# Designing a binder for a greasy, arginine-flanked patch on 5-formyltetrahydrofolate cyclo-ligase

The target is 5-formyltetrahydrofolate cyclo-ligase from an unclassified Elusimicrobiota bacterium, an enzyme that uses ATP to recycle a stored form of folate. The site poses a mixed chemical problem. Aliphatic and aromatic side chains offer a surface that should prefer to be buried, but arginines, an aspartate and exposed loop backbone lie close by. A binder must cover the greasy part without leaving the polar groups unsatisfied.

All structures here are computed, and the effect of each sequence change is inferred from how favorably a structure predictor rates the interface; nothing was measured.

Target sequence: MRRLRNNVEPRMRRMKSLRIARLVQGLPVYLNAKTVMFYVTHDAEVETGQLMKHAMLDGKNVALPVTDKDSCSLSAARIRSLTGSLAKGAYGILEPRKECSIPVRASEIDLVIVPGIAFDGRGVRLGFGKGYYDRWLSRIPLRKRVALAYSFQVVPRLPKSAHDVPVGTIVTESEIIRATPIRKEQ

Starting binder, 69 residues: MEEELSEEEMEKKFDEFMKEFMKKHGHHHHHHHHFFKKFGKQLKKLFKAFGHNPEAFEEALKNFVKFFS

In silico complex, binder last:
């Protein structure tokens, strides 16, 4: 029981995650999406379970990341159900089991639900240090990248990194933040 | 216009901040140790995100530790 034994308030986290999910469900990019890529909550990230369940009940395809540690790469796979479809992958994070999933091309994904440690109002994201995720995410148009964050994860100004791929929208339990584009220096 | 510190200067300020933070809150060190060990590099980037406002970073860090520990 790795995460729950660390004094995190599970009820508060679930309440905030539910509020976030409701705000996402109202976004045009979500309403119009046929295929949505999620992350599986591993730590104290915003919980995606209720939003994934909503997407499936709404007839959308739910895609999840699949990692290959040997090639340091990430791909996407569609699952048929939230139960029984997942097993621990190369990095100890739950991933779709091969027998229960169908490969999905990045071009088929209409929305990516993006995790991170922190975000700022320009859409700069501080990730978990896994470069393969950023390389994969860079293939997705900015408008299709929606981050989920607790409000405390929104910070004033993160340093820019060549490898951190930004997001276009950040949804917290209290607001929807449309990221302002980063202005390049002349 | 925010002053940009060298990496060495920033790391020194970060180390000084963390030493003081741990001294102030160290009686619950066990819960904090896991988070700091796992996200050390990210913590330095978070420190930079608050510029020269260590009080704002301290408040933010308490929330991160509470939720990510």
């Amino acid at each position: 029981m790795r995460r729950l034994r660390n004094n995190v308030e599970p009820r508060m986290r679930r309440m905030k995650s539910l509020r976030i999910a409701r705000l996402v469900q109202g976004l045009p990019v979500y309403l119009n999406a046929k295929t949505v890529m999620f992350y599986v909550t591993h730590d104290a990230e915003v919980e995606t379970g209720q939003l994934m369940k909503h997407a499936m009940l709404d007839g959308k395809n739910v895609a999840l990341p699949v990692t290959d540690k040997d090639s340091c790469s990430l791909s996407a796979a569609r699952i048929r159900s939230l139960t029984g479809s997942l097993a621990k992958g190369a990095y100890g994070i739950l991933e779709p089991r091969k027998e229960c999933s169908i490969p999905v091309r990045a071009s088929e994904i209409d929305l990516v639900i993006v995790p991170g440690i922190a975000f700022d109002g320009r859409g700069v994201r501080l990730g978990f240090g896994k470069g393969y995720y950023d390389r994969w995410l860079s293939r997705i148009p900015l408008r299709k990248r929606v981050a989920l964050a607790y409000s405390f994860q929104v910070v004033p100004r993160l340093p820019k990194s060549a490898h951190d791929v930004p997001v276009g929208t950040i949804v917290t339990e209290s607001e929807i933040i449309r990221a302002t584009p980063i202005r390049k220096e002349q | 216009m925010e002053e940009e510190l060298s990496e060495e200067e920033m790391e020194k300020k970060f180390d000084e901040f963390m030493k003081e933070f741990m001294k102030k809150h160290g009686h619950h060190h066990h819960h904090h140790h896991h988070f700091f060990k796992k996200f050390g590099k990210q913590l330095k980037k978070l420190f930079k995100a608050f510029g020269h406002n260590p009080e704002a970073f301290e408040e933010a860090l308490k929330n991160f530790v509470k939720f990510f520990s």

In the starting model, binder helices 3 and 4 do most of the work. Gln42, Lys45, Leu46, Ala49 and Phe50 of helix 3 face target residues from Ile117 to Pro159. Asn63, Phe64, Phe67 and Phe68 of helix 4 gather around target Phe152. Binder Phe39, in the loop before helix 3, covers Ile117 and Phe128, while Lys38 forms a salt bridge with Asp43. This design is the first baseline.

## Lys45Ser, Lys48Asp and Ala49Tyr

This mutant changes three helix 3 positions, and the combination is predicted to be severely damaging. The baseline stays as it was. Lys45 had lain against target Leu126 and Pro159, and Ala49 against Val155 and Leu158; Lys48 made only marginal contact with Pro159. In the mutant, the model finds no reliable placement for the binder. One plausible factor is size: tyrosine is much bulkier than the alanine that fitted at 49.

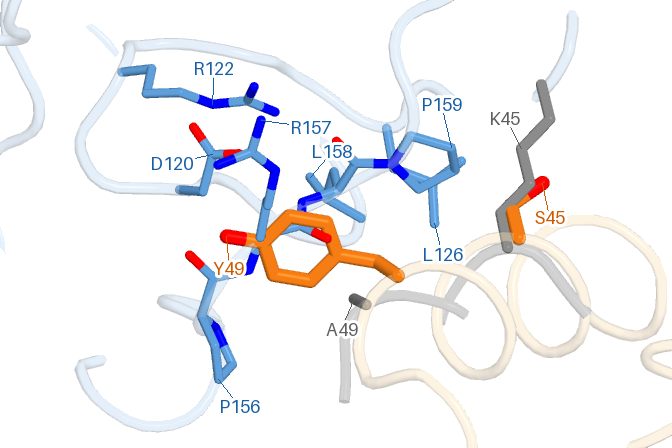
Close-up of Ala49Tyr and Lys45Ser, laid onto the earlier design's pose, with the old side chains gray, the new ones orange and target residues, including Leu126, Val155's neighbor Pro156, Leu158 and Pro159, blue. Here and below, any dashes link polar atoms that lie close in one sampled model; some don't hold up in repeat predictions, and the text doesn't count them.

## Gln42Met, Lys45His and Leu46Glu

Again three helix 3 residues change together, and computed binding goes down sharply, so the starting design remains the baseline. Gln42 had packed on target Ile117 and Leu126 while its side chain hydrogen-bonded to the backbone of Phe128. Leu46 had also covered Leu126. No trustworthy interface replaces these contacts. Glutamate at 46 probably hurts, since it would set a negative charge against a greasy leucine, but the three effects cannot be separated.

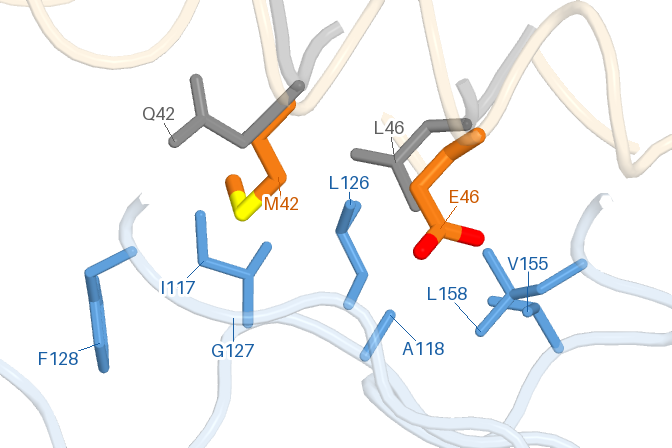
Close-up of Gln42Met and Leu46Glu, laid onto the earlier design's pose, with target residues including Ile117, Leu126 and Phe128.

## Glu2Asp, Asn63Ser and Phe64Met

This mutant pairs a conservative change near the binder's start with two substitutions in helix 4. It is expected to reduce affinity greatly, and the baseline is kept. Glu2 had no steady target contact. Asn63 had packed on Phe152, and Phe64 had spanned Ile117, Phe152 and Gln153. The binding pose becomes uncertain, perhaps in part because methionine lacks the aromatic ring that Phe64 presented there.

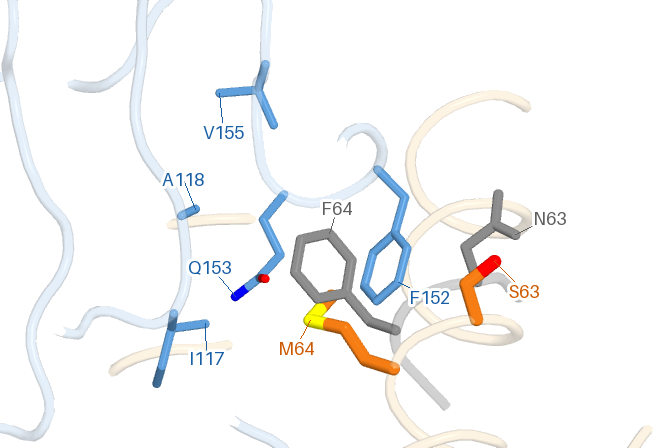
Close-up of Phe64Met and Asn63Ser, with target residues including Ile117, Phe152 and Gln153.

## Lys45Gly and Phe67Arg

One substitution falls in helix 3 and one in helix 4; together they are predicted to weaken binding by a large margin. The starting design is still the baseline. Glycine removes the whole Lys45 side chain from its place beside Leu126 and Pro159. Phe67 had rested on target Tyr150 and Phe152, and a charged arginine is likely a poor replacement for a hydrophobic ring there. The model gives no dependable pose in which to see what either new residue does.

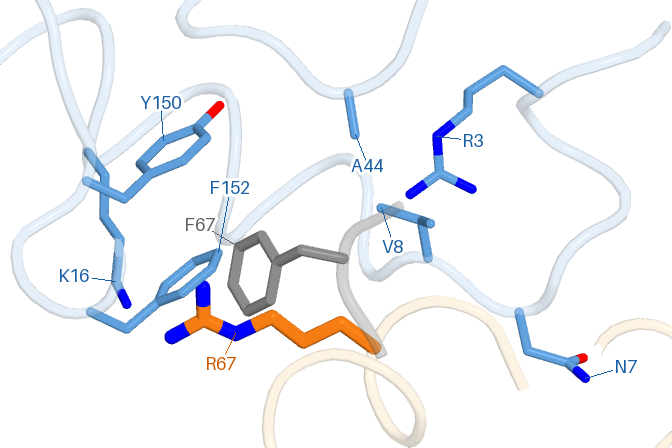
Close-up of Phe67Arg, laid onto the earlier design's pose, with target residues including Ala44, Tyr150 and Phe152.

## Phe39Ile, Ala49Leu and Asn63Ile

Here all three new residues are aliphatic, and the mutant is predicted to be strongly damaging. Nothing is carried forward. Phe39 had packed on Ile117 and Phe128, Ala49 on Val155 and Leu158, and Asn63 on Phe152; none of these contacts can now be placed with confidence. Added greasiness evidently does not ensure a predicted gain. At position 49, the extra bulk of leucine may be part of the trouble.

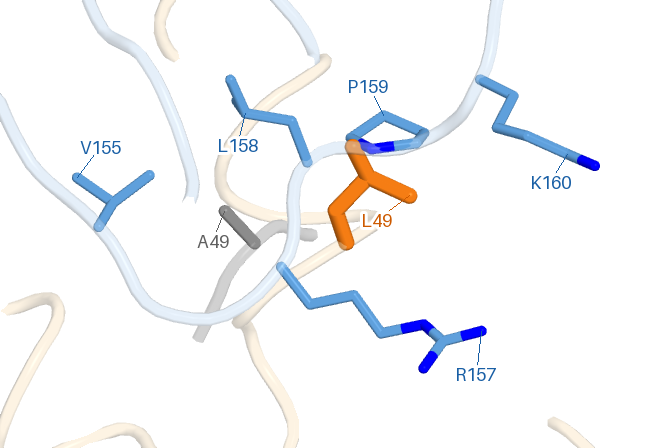
Close-up of Ala49Leu, laid onto the earlier design's pose, with target residues including Val155, Arg157 and Leu158.

## Lys38His and Gln42Thr

These substitutions sit at the end of helix 2 and in helix 3. Computed binding goes down, plainly though less steeply than in the mutants so far, and the baseline is unchanged. Lys38 had paired with target Asp43, while Gln42 had combined packing with its hydrogen bond to the Phe128 backbone. Threonine is shorter than glutamine, so it may not manage both jobs. The mutant's own contacts are too uncertain to test that idea.

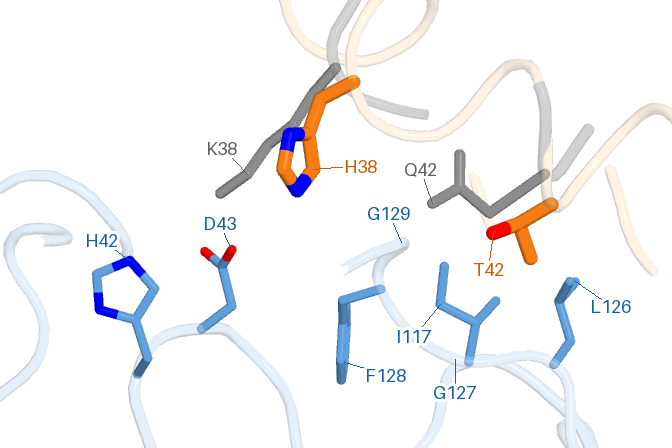
Close-up of Gln42Thr and Lys38His, laid onto the earlier design's pose, with target residues including Asp43, Ile117, Leu126 and Phe128.

## Glu2Asp, Phe39Ala and Phe68Tyr

This mutant alters the binder's start, the loop before helix 3 and the end of helix 4. It is expected to reduce affinity severely, leaving the starting design as the baseline. Phe39 had covered Ile117 and Phe128; Phe68 had packed on Ala44, Phe152 and Gln153. The interface is no longer predicted with confidence. Alanine is probably too small to fill the space left by Phe39, but the contribution of Phe68Tyr remains open.

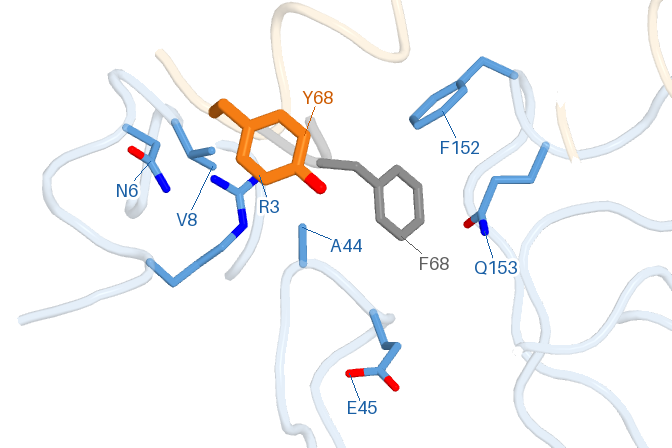
Close-up of Phe68Tyr, laid onto the earlier design's pose, with target residues including Ala44, Phe152 and Gln153.

## Phe50Tyr and Lys62Pro

One change lies in helix 3 and the other in helix 4, and the pair is predicted to strengthen binding. This mutant becomes the new baseline. Tyr50 packs on target Val155 and Pro156 just as Phe50 did, and neither Lys62 nor Pro62 has a steady target contact. Elsewhere, Phe68 gains packing on Phe128. Tyrosine preserves the aromatic ring, which suits the unchanged packing, but the contacts do not explain the gain fully or show which substitution matters.

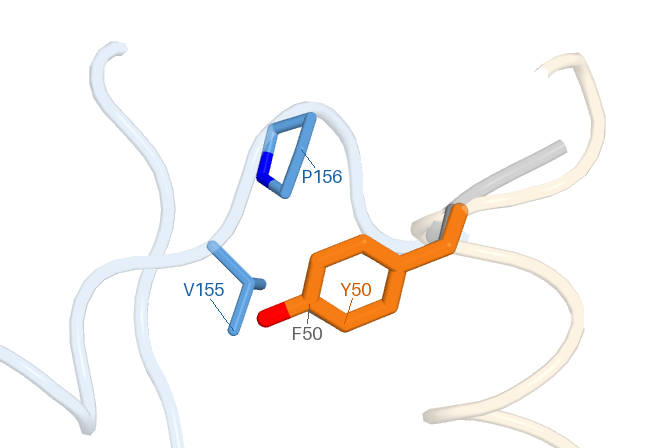
Close-up of Phe50Tyr, with target residues Val155 and Pro156.

## Asn63Leu, Phe64Tyr and Phe68Ser

Three helix 4 positions change in the new baseline, and the mutant is predicted to be heavily damaging; it is not kept. Leu63 adds packing on Leu4 and Val8 to that on Phe152, and Tyr64 gains a side-chain hydrogen bond to the Phe152 backbone while losing Ala118. Ser68, however, gives up Ile117, Phe128, Phe152 and Gln153, with only marginal contact near Asp43 in return. The binder shifts, and the Lys38–Asp43 salt bridge disappears. Serine's small, polar side chain is a likely liability where Phe68 had covered so much.

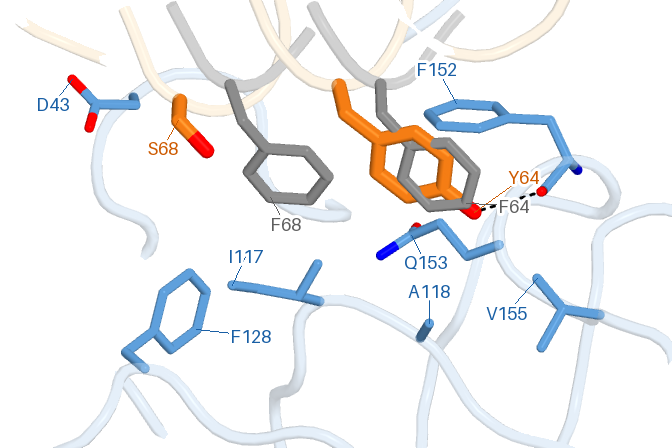
Close-up of Phe64Tyr and Phe68Ser, with target residues including Asp43, Ile117, Phe128 and Phe152.

## Lys45Ala, Phe64Val and Phe68Tyr

With one substitution in helix 3 and two in helix 4, computed binding goes down by a wide margin, and the Tyr50/Pro62 design remains the baseline. In that design, Lys45 packs on Leu126 and Pro159 and also forms a salt bridge with Asp164. Phe64 reaches Ile117, Ala118, Phe152 and Gln153. The mutant has no reliable pose. Valine is smaller than phenylalanine and probably covers less of this surface, though the other two changes may contribute.

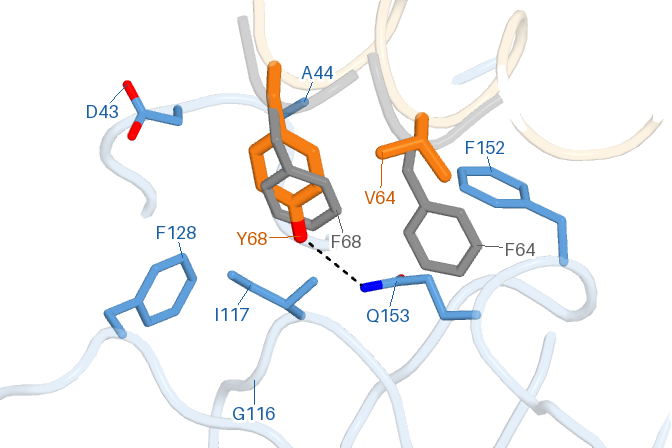
Close-up of Phe68Tyr and Phe64Val, with target residues including Ala44, Ile117, Phe128 and Phe152.

## Leu46Thr and Phe64Tyr

This helix 3 and helix 4 pair is expected to reduce affinity strongly, so the baseline does not move. Leu46 had packed on target Leu126, and Phe64 on Ile117, Ala118, Phe152 and Gln153. Those contacts are not confidently recovered. Threonine is smaller and more polar than leucine, a plausible mismatch beside Leu126, but Phe64Tyr could also be responsible.

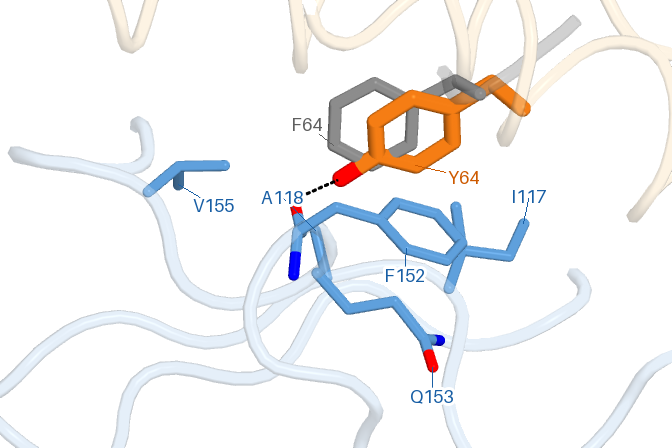
Close-up of Phe64Tyr, with target residues including Ile117, Ala118, Phe152 and Gln153.

## Gln42Phe and Phe67Gln

A polar residue turns aromatic in helix 3 while the reverse happens in helix 4. The mutant is predicted to weaken binding, and it is set aside. Phe42 packs on Ala44, Glu45, Ile117 and Phe128, but loses Leu126 and the hydrogen bond to the Phe128 backbone. Gln67 keeps Phe152 but not Arg13 or Ala44. The whole pose also differs. Phenylalanine cannot replace glutamine's side-chain hydrogen bond, which may account for some of the loss.

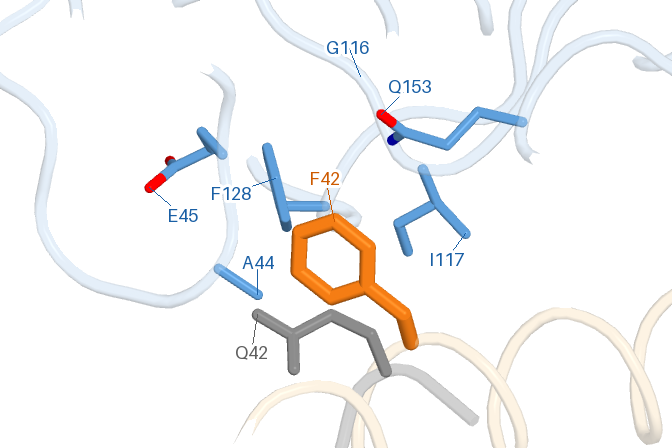
Close-up of Gln42Phe, with the old binder laid onto the new pose and target residues including Ala44, Glu45, Ile117 and Phe128.

## Pro54Leu, Phe67Leu and Phe68Tyr

All three substitutions are in helix 4, and together they are predicted to be advantageous; the mutant is the new baseline. Residue 54 has no steady target contact before or after. Leu67 packs on Val8, Ala44, Tyr150, Phe152 and Gln153, giving up Arg13, and its backbone hydrogen-bonds to that of Ala44. Tyr68 keeps Ile117 and Phe128, adds Asp43, and leaves Phe152 and Gln153. The salt bridge from Lys38 to Asp43 is lost. Leucine's hydrophobic side chain suits its mostly nonpolar surroundings, but no single substitution can be credited.

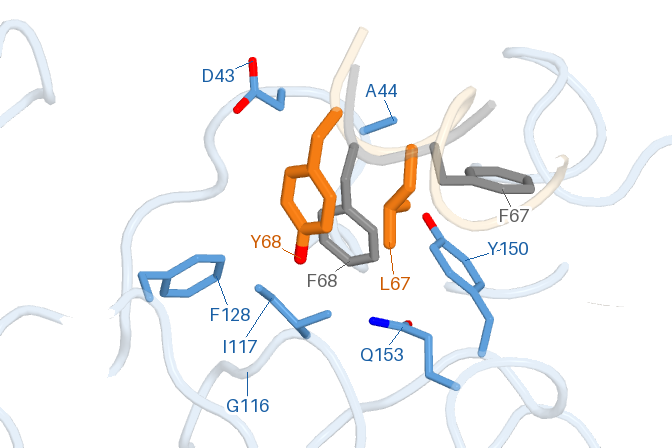
Close-up of Phe67Leu and Phe68Tyr, with target residues including Asp43, Ala44, Ile117, Phe128 and Tyr150.

## His32Ile and Lys66Glu

This mutant changes helix 2 and helix 4 and is predicted to strengthen binding again. It replaces the baseline. Lys66 had packed only on target Val8; Glu66 packs on Arg3 and Val8, forms a salt bridge with Arg3, and hydrogen-bonds through its side chain to the Leu4 backbone. Ile32 makes only a marginal contact with Leu4. The Lys38–Asp43 salt bridge returns, and the His28 side chain now hydrogen-bonds to the Arg2 backbone. Replacing a positive charge with a negative one beside arginine is the likeliest contributor, although the pair was not separated.

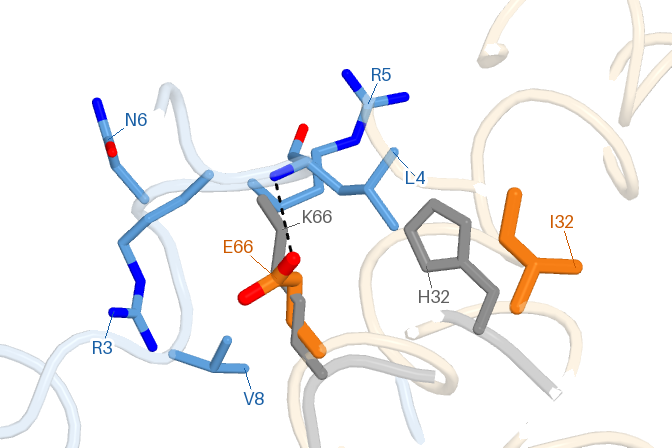
Close-up of Lys66Glu and His32Ile, with target residues including Arg3, Leu4, Arg5 and Val8.

## Phe39Tyr and Phe64Tyr

Two phenylalanines, one in the loop before helix 3 and one in helix 4, become tyrosines. Computed binding goes down, and the Ile32/Glu66 design stays the baseline. Tyr39 still packs on Ile117 and Phe128. Tyr64 loses Ala118 but gains a side-chain hydrogen bond to the Phe152 backbone. Farther away, the hydrogen bonds from His28 to Arg2 and from Glu66 to Leu4 vanish. The added hydroxyls may fit poorly in this greasy region, and the one new hydrogen bond does not make up the predicted deficit.

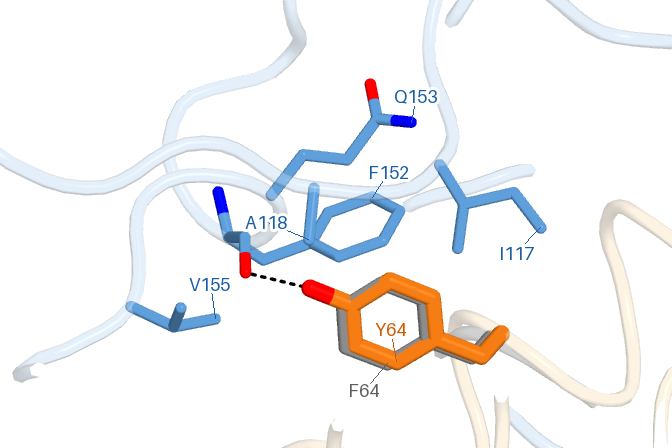
Close-up of Phe64Tyr, with target residues including Ile117, Ala118, Phe152 and Gln153.

## His33Lys and Gly51Met

These substitutions, in helix 2 and the loop after helix 3, are predicted to be tolerated, with essentially no change in binding. The baseline is retained. Neither position touches the target steadily before or after, which fits a neutral result. Yet His28 loses its contacts with Arg2 and Leu4, and Glu59 loses a salt bridge with Arg5. The contacts do not explain why those losses carry no predicted cost.

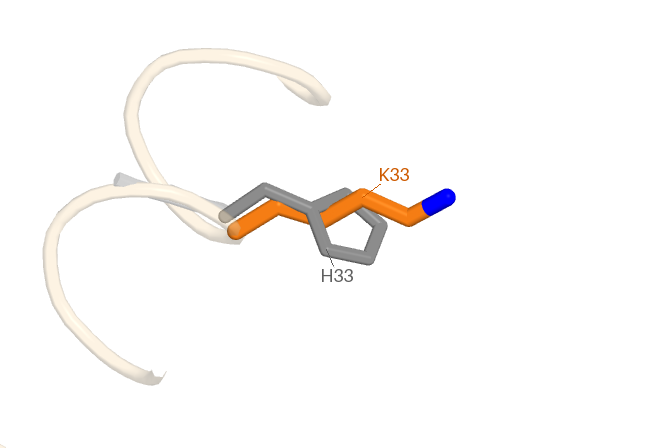
Close-up of His33Lys, with no target residue near enough to be drawn.

## The best design

The best predicted design is the mutant that introduced His32Ile and Lys66Glu. It also carries Phe50Tyr, Pro54Leu, Lys62Pro, Phe67Leu and Phe68Tyr, and its computed binding is far better than that of the starting design.

Final binder: MEEELSEEEMEKKFDEFMKEFMKKHGHHHHHIHHFFKKFGKQLKKLFKAYGHNLEAFEEALPNFVELYS

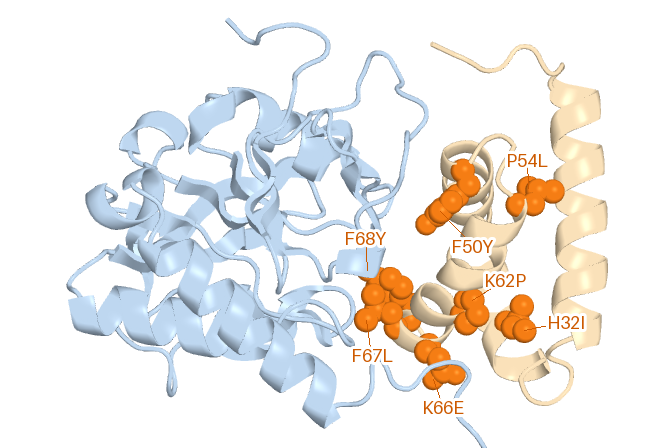
The whole final complex, with the target pale blue, the binder pale orange and the side chains that differ from the start shown as orange spheres.

## What this target wants from a binder

The predictions favor a greasy center with well-placed polar contacts around it. On helix 4, position 64 favors phenylalanine against Ile117, Ala118, Phe152 and Gln153: methionine, valine and tyrosine all appear only in weaker mutants. Position 67 favors a hydrophobic residue, with leucine in the best design and arginine and glutamine in poorer ones. Tyrosine at 68 is context-dependent, since it occurs in both failed and improved combinations; serine there is best avoided.

On helix 3, the predictions favor keeping Leu46 against Leu126, a small alanine at 49, and Gln42, which combines packing with a backbone hydrogen bond. Lys45 is also worth keeping, as serine, histidine, glycine and alanine all accompany large predicted losses. Tyrosine serves well at 50, and phenylalanine remains the preferred choice at 39.

At the edges, charge should complement the target: Glu66 faces Arg3, and Lys38 faces Asp43. Nearly every lesson comes from substitutions made together, so each is a preference to test singly, not a settled rule.